Researcher: The target is polyhydroxyalkanoic acid synthase from Ignavibacteriota, possibly just one domain: MSRIKKQFQTKYKADELKNWVSAELLPNPMLSQAINQAAWNGYDLFLDTKIGKGNIIIRDYLVDIDFELNFIGSMASKTIEDTLDQEFKKLESKK

The starting binder is an antibody Fv, numbered sequentially along each chain: VH: EVKLLESGGGLVKPGGSLKLSCTASGISSDDNVMSWVRQIPEKRLEWVASIVLVGATLYPDSVAGRFTISRDNVRNILYLQMSSLRSEDTALYYCARIKDFKYWGQGTLVTVSS VL: DIVMTQAAFSNPVTLGTSASISCRSTKSALSDDGILLFYWYLQKPGQSPQLLIYQASNRASGVPNRFSSSGSGTDFTLRISRVEAEDVGVYYCAQLSPESATFGGGTKLEIK

Co-folded model of the target and the binder:
Amino acid sequence: MSRIKKQFQTKYKADELKNWVSAELLPNPMLSQAINQAAWNGYDLFLDTKIGKGNIIIRDYLVDIDFELNFIGSMASKTIEDTLDQEFKKLESKK
Amino acid sequence: EVKLLESGGGLVKPGGSLKLSCTASGISSDDNVMSWVRQIPEKRLEWVASIVLVGATLYPDSVAGRFTISRDNVRNILYLQMSSLRSEDTALYYCARIKDFKYWGQGTLVTVSS
Amino acid sequence: DIVMTQAAFSNPVTLGTSASISCRSTKSALSDDGILLFYWYLQKPGQSPQLLIYQASNRASGVPNRFSSSGSGTDFTLRISRVEAEDVGVYYCAQLSPESATFGGGTKLEIK
């Protein structure tokens, strides 16, 4: 199984990042069409998806993604990583 | 049940282009990876493209950059756009549901010849 | 790159006897989940391929129990007990990975 482990340094505090994840990252069409369950516990987000499962952990200035891909997700792993990189680049370019 | 029907094959000259279609019924979009597989009659089978639910596409080196797989999830149609066609692309083209390659269409013949 | 090798022809068989078809792969079909992503297909004359065995050892729906498959990792064997005339065709092995799907060259089953 493929695994996506990525950390993104950002200029934003945890509350801003949580809002951004909910409003901008998860609605991305590449990601949103696959989600079965999304559950927040504070700043920790659990995702169960058609392509795998894992967590997004939010702290001040940091987003930590740890996601275990199933077989279908492994087929798409490069595309998923590129999508995440692009979304975080967009986040950091604001203001 | 699951039914797959390919169309769009025909005779084309080297360097030309052709777009294949595959209509599918009885398929849920949730689980589907759809693929194109080709076969020179009574010879080996060769995988040539796959498209995954989230829009990711995969190709072997033999067709990468020349073939593009796409799908219309509303109409449940799978496409294969072929360009820069060569004589070695001559084959019977099947669409298949990749889950275990259980469901295959009947194929559409592509002939690349002068 | 994964290469799957089959002999092009089986030894010709007498109806009612057993046949075996072998397939060898350069890379293990064992996934991280412990599932063998290995498959057998029969292509009868003039038809599209039909699935016989999925995930190394499971018969597809409608396949008679005289078909069985065994193997581990890189070496697989399809066995046909009591060969019938309808079993004539080309048998393909296949292996699925996240990056590709690979087919063997096919083994033609011939009746004496």

Where do they meet?

Modeller: Mostly on a hydrophobic, helical patch. Heavy-chain CDR-H2 lies against target Met30, Lys50, Met75, Ala76 and Thr79, and CDR-H1 reaches Ile72. The light chain surrounds target Phe71 and touches Met1. All structures and binding effects here, however believable, are computed rather than measured.

Researcher: What does heavy-chain Ala56Gln do?

Modeller: This CDR-H2 alanine rests against target Ala76 and Thr79. Predicted binding is much weaker with glutamine. No reliable pose emerges, possibly because the longer side chain lacks room.

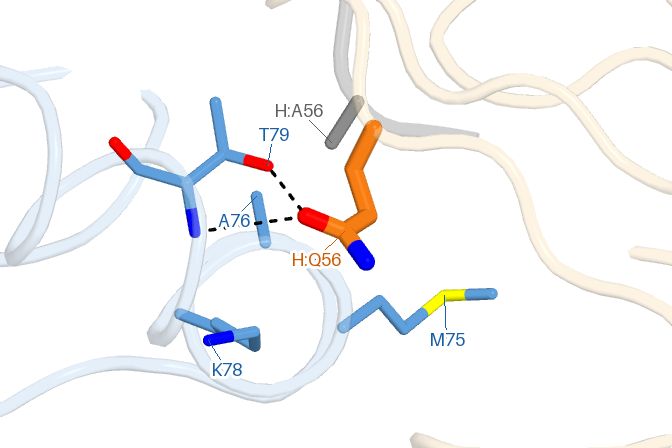
Heavy-chain Ala56Gln near target Met75, Ala76 and Thr79, with the old side chain gray, the new orange and target residues blue. Here and below, any dashes link polar atoms that lie close in one sampled model; only those that persist from model to model count as bonds in the text.

Researcher: And light-chain Asp33Gly?

Modeller: The aspartate, in CDR-L1, touches target Met1. The change brings a large predicted loss. The binder's placement becomes uncertain; perhaps aspartate's charge suits the target's amino terminus.

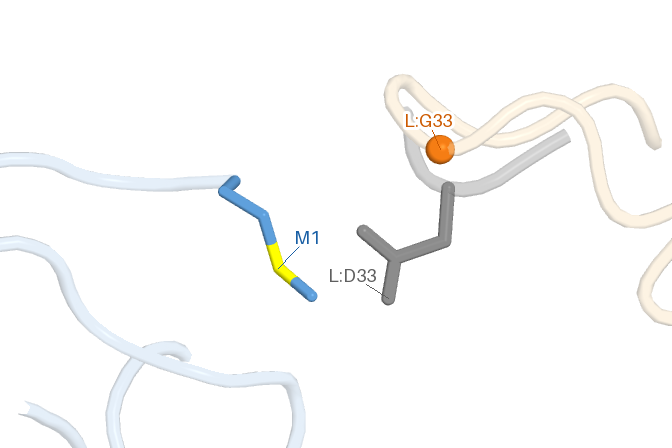
Light-chain Asp33Gly near target Met1, overlaid on the earlier pose.

Researcher: What about heavy-chain Ala56Thr, beside target Ala76 and Thr79?

Modeller: It comes out far behind in the prediction, without a dependable pose. Both replacements are larger and more polar than alanine, suggesting a tight, nonpolar fit.

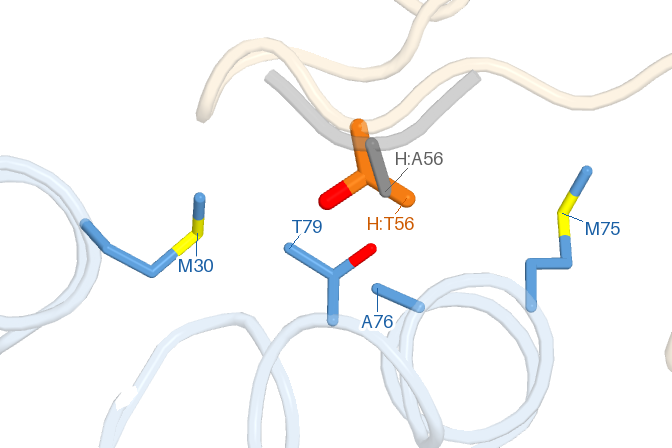
Heavy-chain Ala56Thr near target Ala76 and Thr79, overlaid on the earlier pose.

Researcher: How do heavy-chain Asp30Asn and Lys102Glu fare with light-chain Leu37Trp?

Modeller: Asp30 in CDR-H1 grazes target Lys50, Lys102 in CDR-H3 has no lasting contact, and Leu37 in CDR-L1 meets target Phe71. Predicted affinity increases, so this candidate becomes the reference, which subsequent changes build on and are compared with. Asn30 settles against Lys50, Trp37 keeps Phe71, Glu102 stays unengaged, and heavy-chain Val54 gains target Ile51. Aromatic packing may help, but the changes' contributions are not separated.

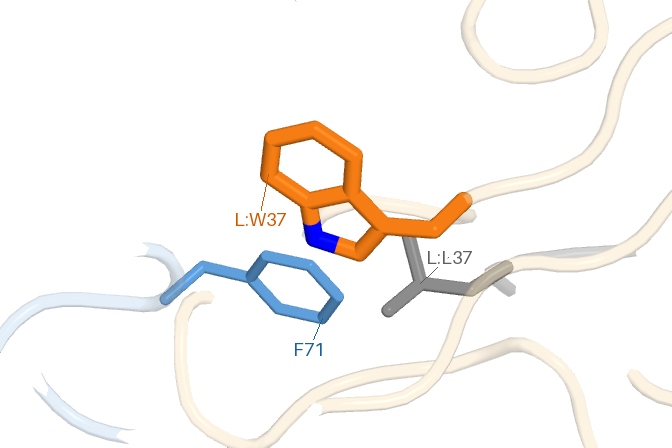
Light-chain Leu37Trp beside target Phe71.

Researcher: What happens with heavy-chain Leu58Tyr?

Modeller: This CDR-H2 leucine lies against target Met75. Predicted affinity decreases sharply. There is no convincing pose; a rigid ring may fit poorly beside the methionine.

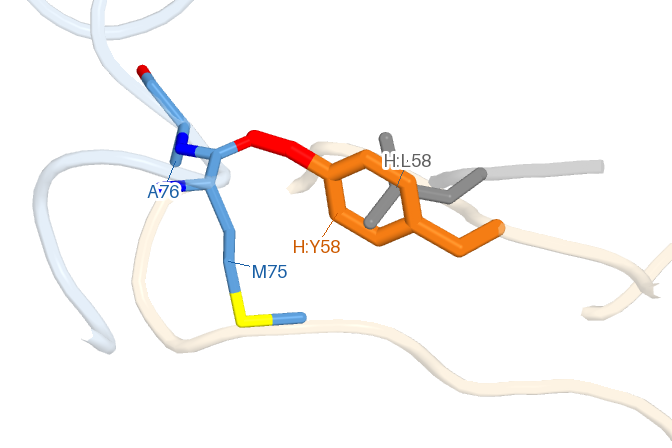
Heavy-chain Leu58Tyr beside target Met75 and Ala76.

Researcher: And heavy-chain Gly55Arg?

Modeller: The glycine, also in CDR-H2, makes no consistent contact. Predicted binding is stronger, and Arg55 joins the reference. It lies along target Met30 and Thr79 and hydrogen-bonds to Thr83, so its long stem and polar tip probably both contribute. Its heavy-chain neighbours shift: Leu53 trades target Lys50 for Met30 and Ile51, Val54 trades Ile51 for Pro29, and Val33 loses Ile72.

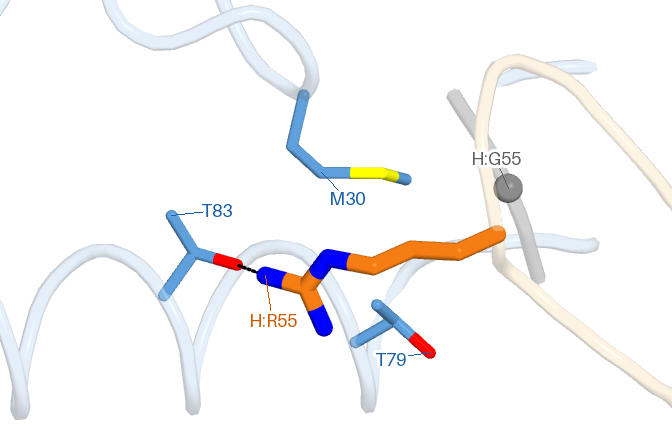
Heavy-chain Gly55Arg with target Met30, Thr79 and Thr83.

Researcher: What of heavy-chain Asp31Phe and Leu53Tyr with light-chain Asp33Ser?

Modeller: Asp31 in CDR-H1 has no regular partner, Leu53 touches target Met30 and Ile51, and Asp33 touches Met1. Together they give a large predicted loss. With no trustworthy pose, the cause cannot be assigned to one change.

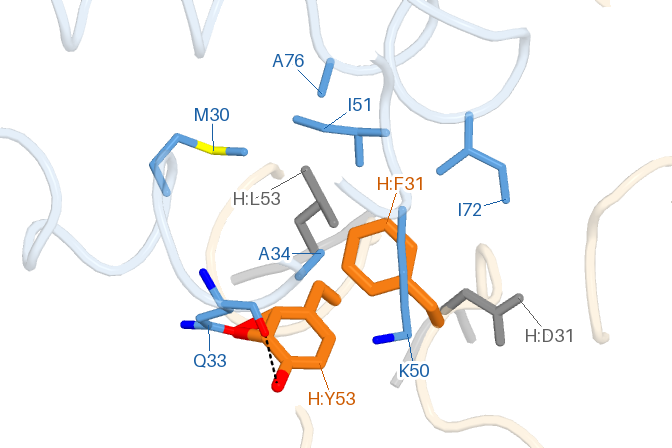
Heavy-chain Leu53Tyr and Asp31Phe near target Met30, Lys50 and Ile51.

Researcher: How about heavy-chain Val52Pro?

Modeller: This CDR-H2 valine contacts target Met75. The candidate falls far behind in the prediction. Its placement is unresolved; proline restricts the backbone and may distort the loop.

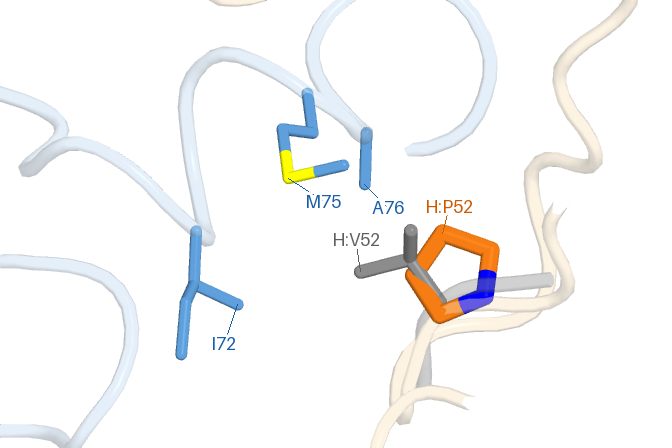
Heavy-chain Val52Pro near target Ile72, Met75 and Ala76, overlaid on the earlier pose.

Researcher: And light-chain Trp37Ile, where tryptophan meets target Phe71?

Modeller: Predicted binding is much weaker. Isoleucine still reaches Phe71, while heavy-chain Val54 loses a contact with target Met30. Tryptophan's broad ring probably covers Phe71 better than a smaller aliphatic group, which suggests it contributes to the earlier combined gain.

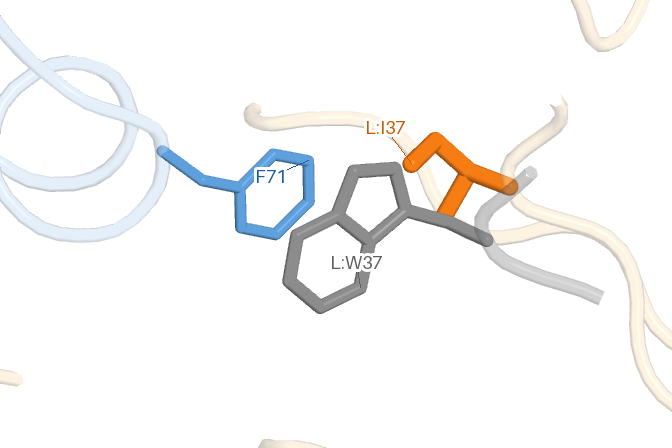
Light-chain Trp37Ile beside target Phe71.

Researcher: What about heavy-chain Leu58Trp with light-chain Trp37Leu and Ser97Trp?

Modeller: Leu58 contacts target Met75, Trp37 contacts Phe71, and Ser97 in CDR-L3 just brushes Phe71. Predicted affinity decreases greatly, and no clear pose remains. Added bulk and removal of the Trp37 ring are both plausible causes.

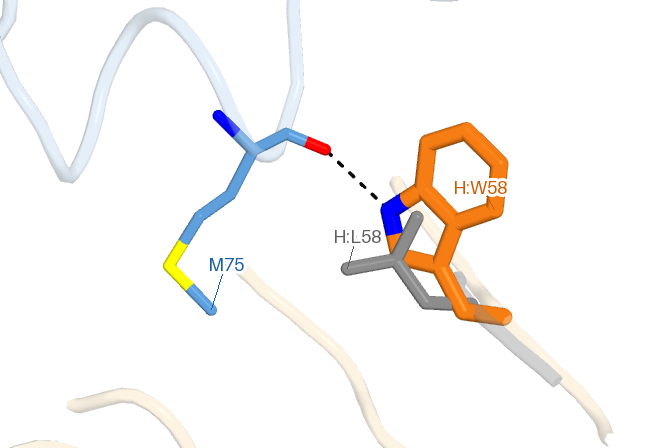
Heavy-chain Leu58Trp beside target Met75.

Researcher: What does heavy-chain Lys99Val do?

Modeller: In the reference, this CDR-H3 lysine rests on target Ile72. The change gives a predicted gain and is kept. Valine only skims Ile72, so contacts do not explain the result. Removing a charge beside a hydrophobic surface might.

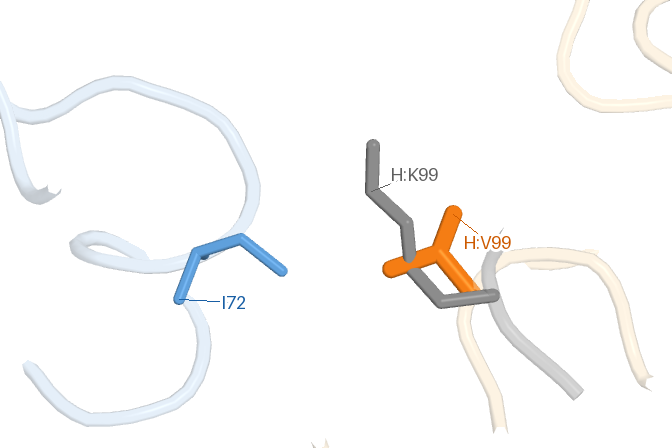
Heavy-chain Lys99Val beside target Ile72.

Researcher: And heavy-chain Leu53Lys?

Modeller: The leucine now sits among target Met30, Ile51 and Ile72. With lysine, predicted binding is far weaker. No settled pose appears, plausibly because burying a charge among those nonpolar residues is costly.

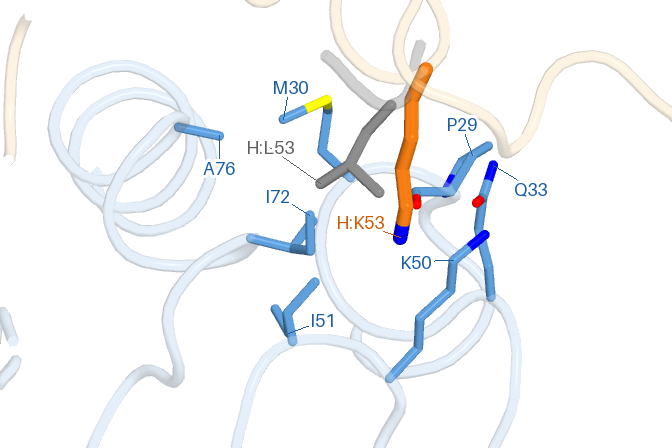
Heavy-chain Leu53Lys near target Met30, Ile51 and Ile72, overlaid on the earlier pose.

Researcher: How does light-chain Asp33Leu fare, at the contact with target Met1?

Modeller: It produces a large predicted loss and no reliable pose. Leucine is roughly aspartate's size, so filling the space seems insufficient.

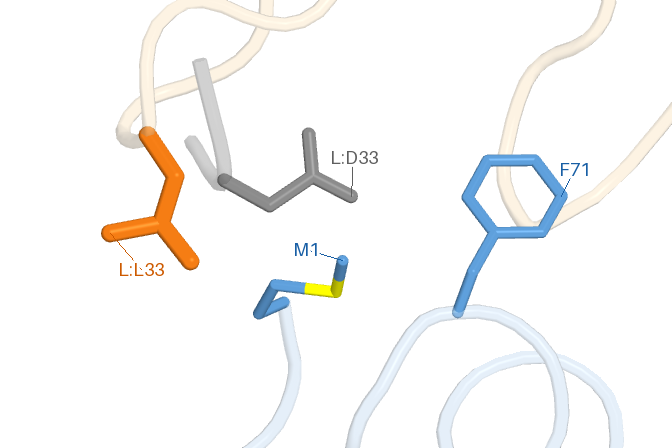
Light-chain Asp33Leu near target Met1 and Phe71, overlaid on the earlier pose.

Researcher: And light-chain Asp33Met, at that same contact?

Modeller: Predicted affinity decreases steeply, again leaving the placement uncertain. Glycine, serine, leucine and methionine all lack aspartate's carboxylate, which may favor the amino terminus or shape the loop. The Met1 contact alone cannot tell us which.

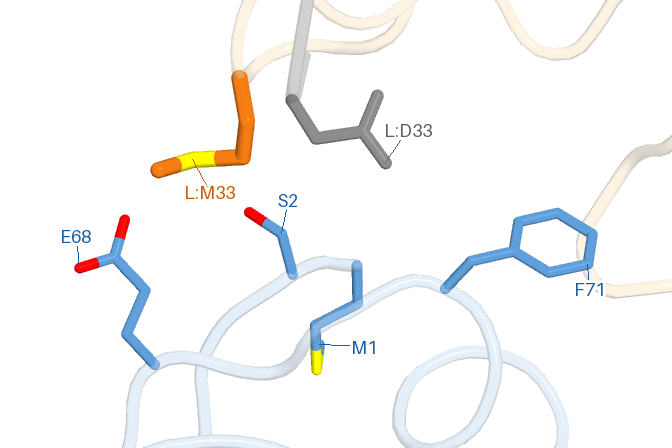
Light-chain Asp33Met near target Met1, Ser2, Glu68 and Phe71.

Researcher: What about heavy-chain Leu53Phe with light-chain Asp32Asn and Leu96Val?

Modeller: Leu53 touches target Met30, Ile51 and Ile72. Asp32 in CDR-L1 touches target Met1 and hydrogen-bonds to its backbone, and Leu96 in CDR-L3 meets Phe71. This candidate comes out behind in the prediction. Phe53 adds target Gln33 and Ala76, and Val96 keeps Phe71, but Asn32 touches Met1 without the hydrogen bond, and heavy-chain Arg55 loses target Thr79. Those losses may outweigh the extra packing, though no change is isolated.

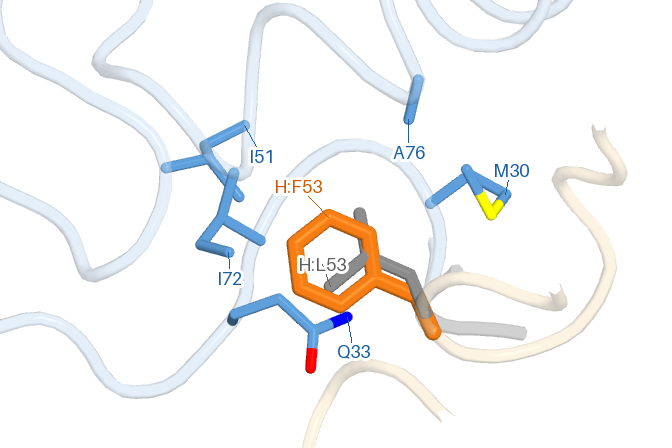
Heavy-chain Leu53Phe among target Met30, Gln33, Ile51, Ile72 and Ala76.

Researcher: And heavy-chain Asn32Leu?

Modeller: This CDR-H1 asparagine has no persistent target contact. Predicted binding is stronger, making this candidate the reference. Leucine reaches target Gln33, Lys50 and Ile72, while heavy-chain Val33 regains Ile72 and heavy-chain Leu53 adds Gln33. It probably extends the hydrophobic contact over Ile72 and the carbon stems of the two polar residues.

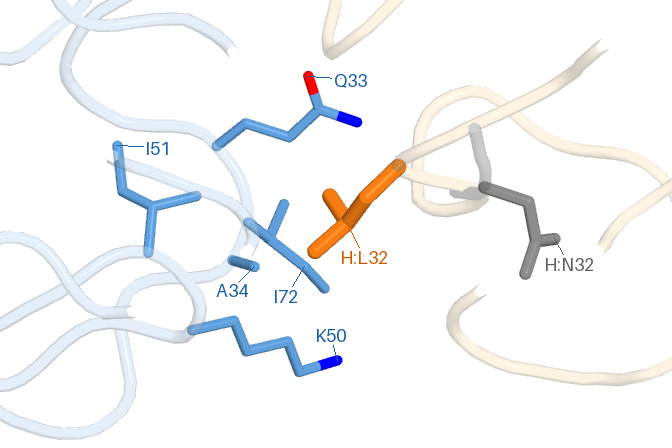
Heavy-chain Asn32Leu near target Gln33, Lys50 and Ile72.

Researcher: Which design is best overall?

Modeller: That one, far ahead of the start in the prediction and with a confidently modelled interface. It carries heavy-chain Asp30Asn, Asn32Leu, Gly55Arg, Lys99Val and Lys102Glu, plus light-chain Leu37Trp.

Its sequence is: VH: EVKLLESGGGLVKPGGSLKLSCTASGISSNDLVMSWVRQIPEKRLEWVASIVLVRATLYPDSVAGRFTISRDNVRNILYLQMSSLRSEDTALYYCARIVDFEYWGQGTLVTVSS VL: DIVMTQAAFSNPVTLGTSASISCRSTKSALSDDGILWFYWYLQKPGQSPQLLIYQASNRASGVPNRFSSSGSGTDFTLRISRVEAEDVGVYYCAQLSPESATFGGGTKLEIK

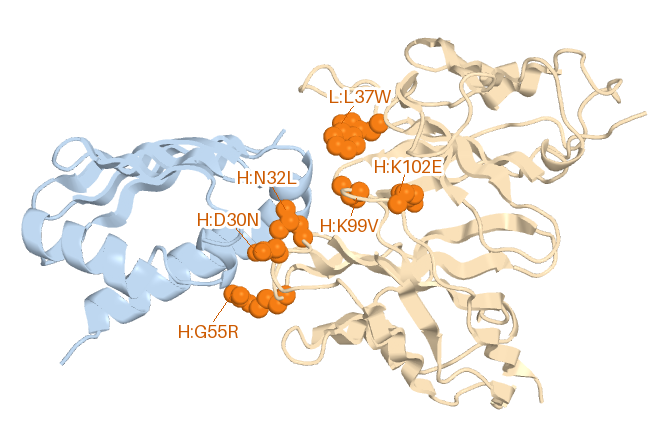
The final complex, with the target pale blue, the binder pale orange and side chains differing from the start as orange spheres.

Researcher: So what does this target want from a binder?

Modeller: The predictions favor closely fitted hydrophobic cover of target Phe71, Ile72 and Met75. On the light chain, that means a broad aromatic at Trp37, with Leu96 and Pro98 beside it. On the heavy chain, it means aliphatic Leu32, Val33, Val52, Leu58 and Val99, with Leu53 against target Met30 and Ile51, and a small Ala56 against Ala76 and Thr79.

Charged residues are favored at specific spots: heavy-chain Arg55 reaching target Thr83, and light-chain Asp32 and Asp33 beside target Met1.

On the heavy chain, the predictions argue against enlarging Ala56, aromatics at 58, proline at 52 and lysine at 53. On the light chain, they argue against shrinking Trp37 or giving up the carboxylate of Asp33.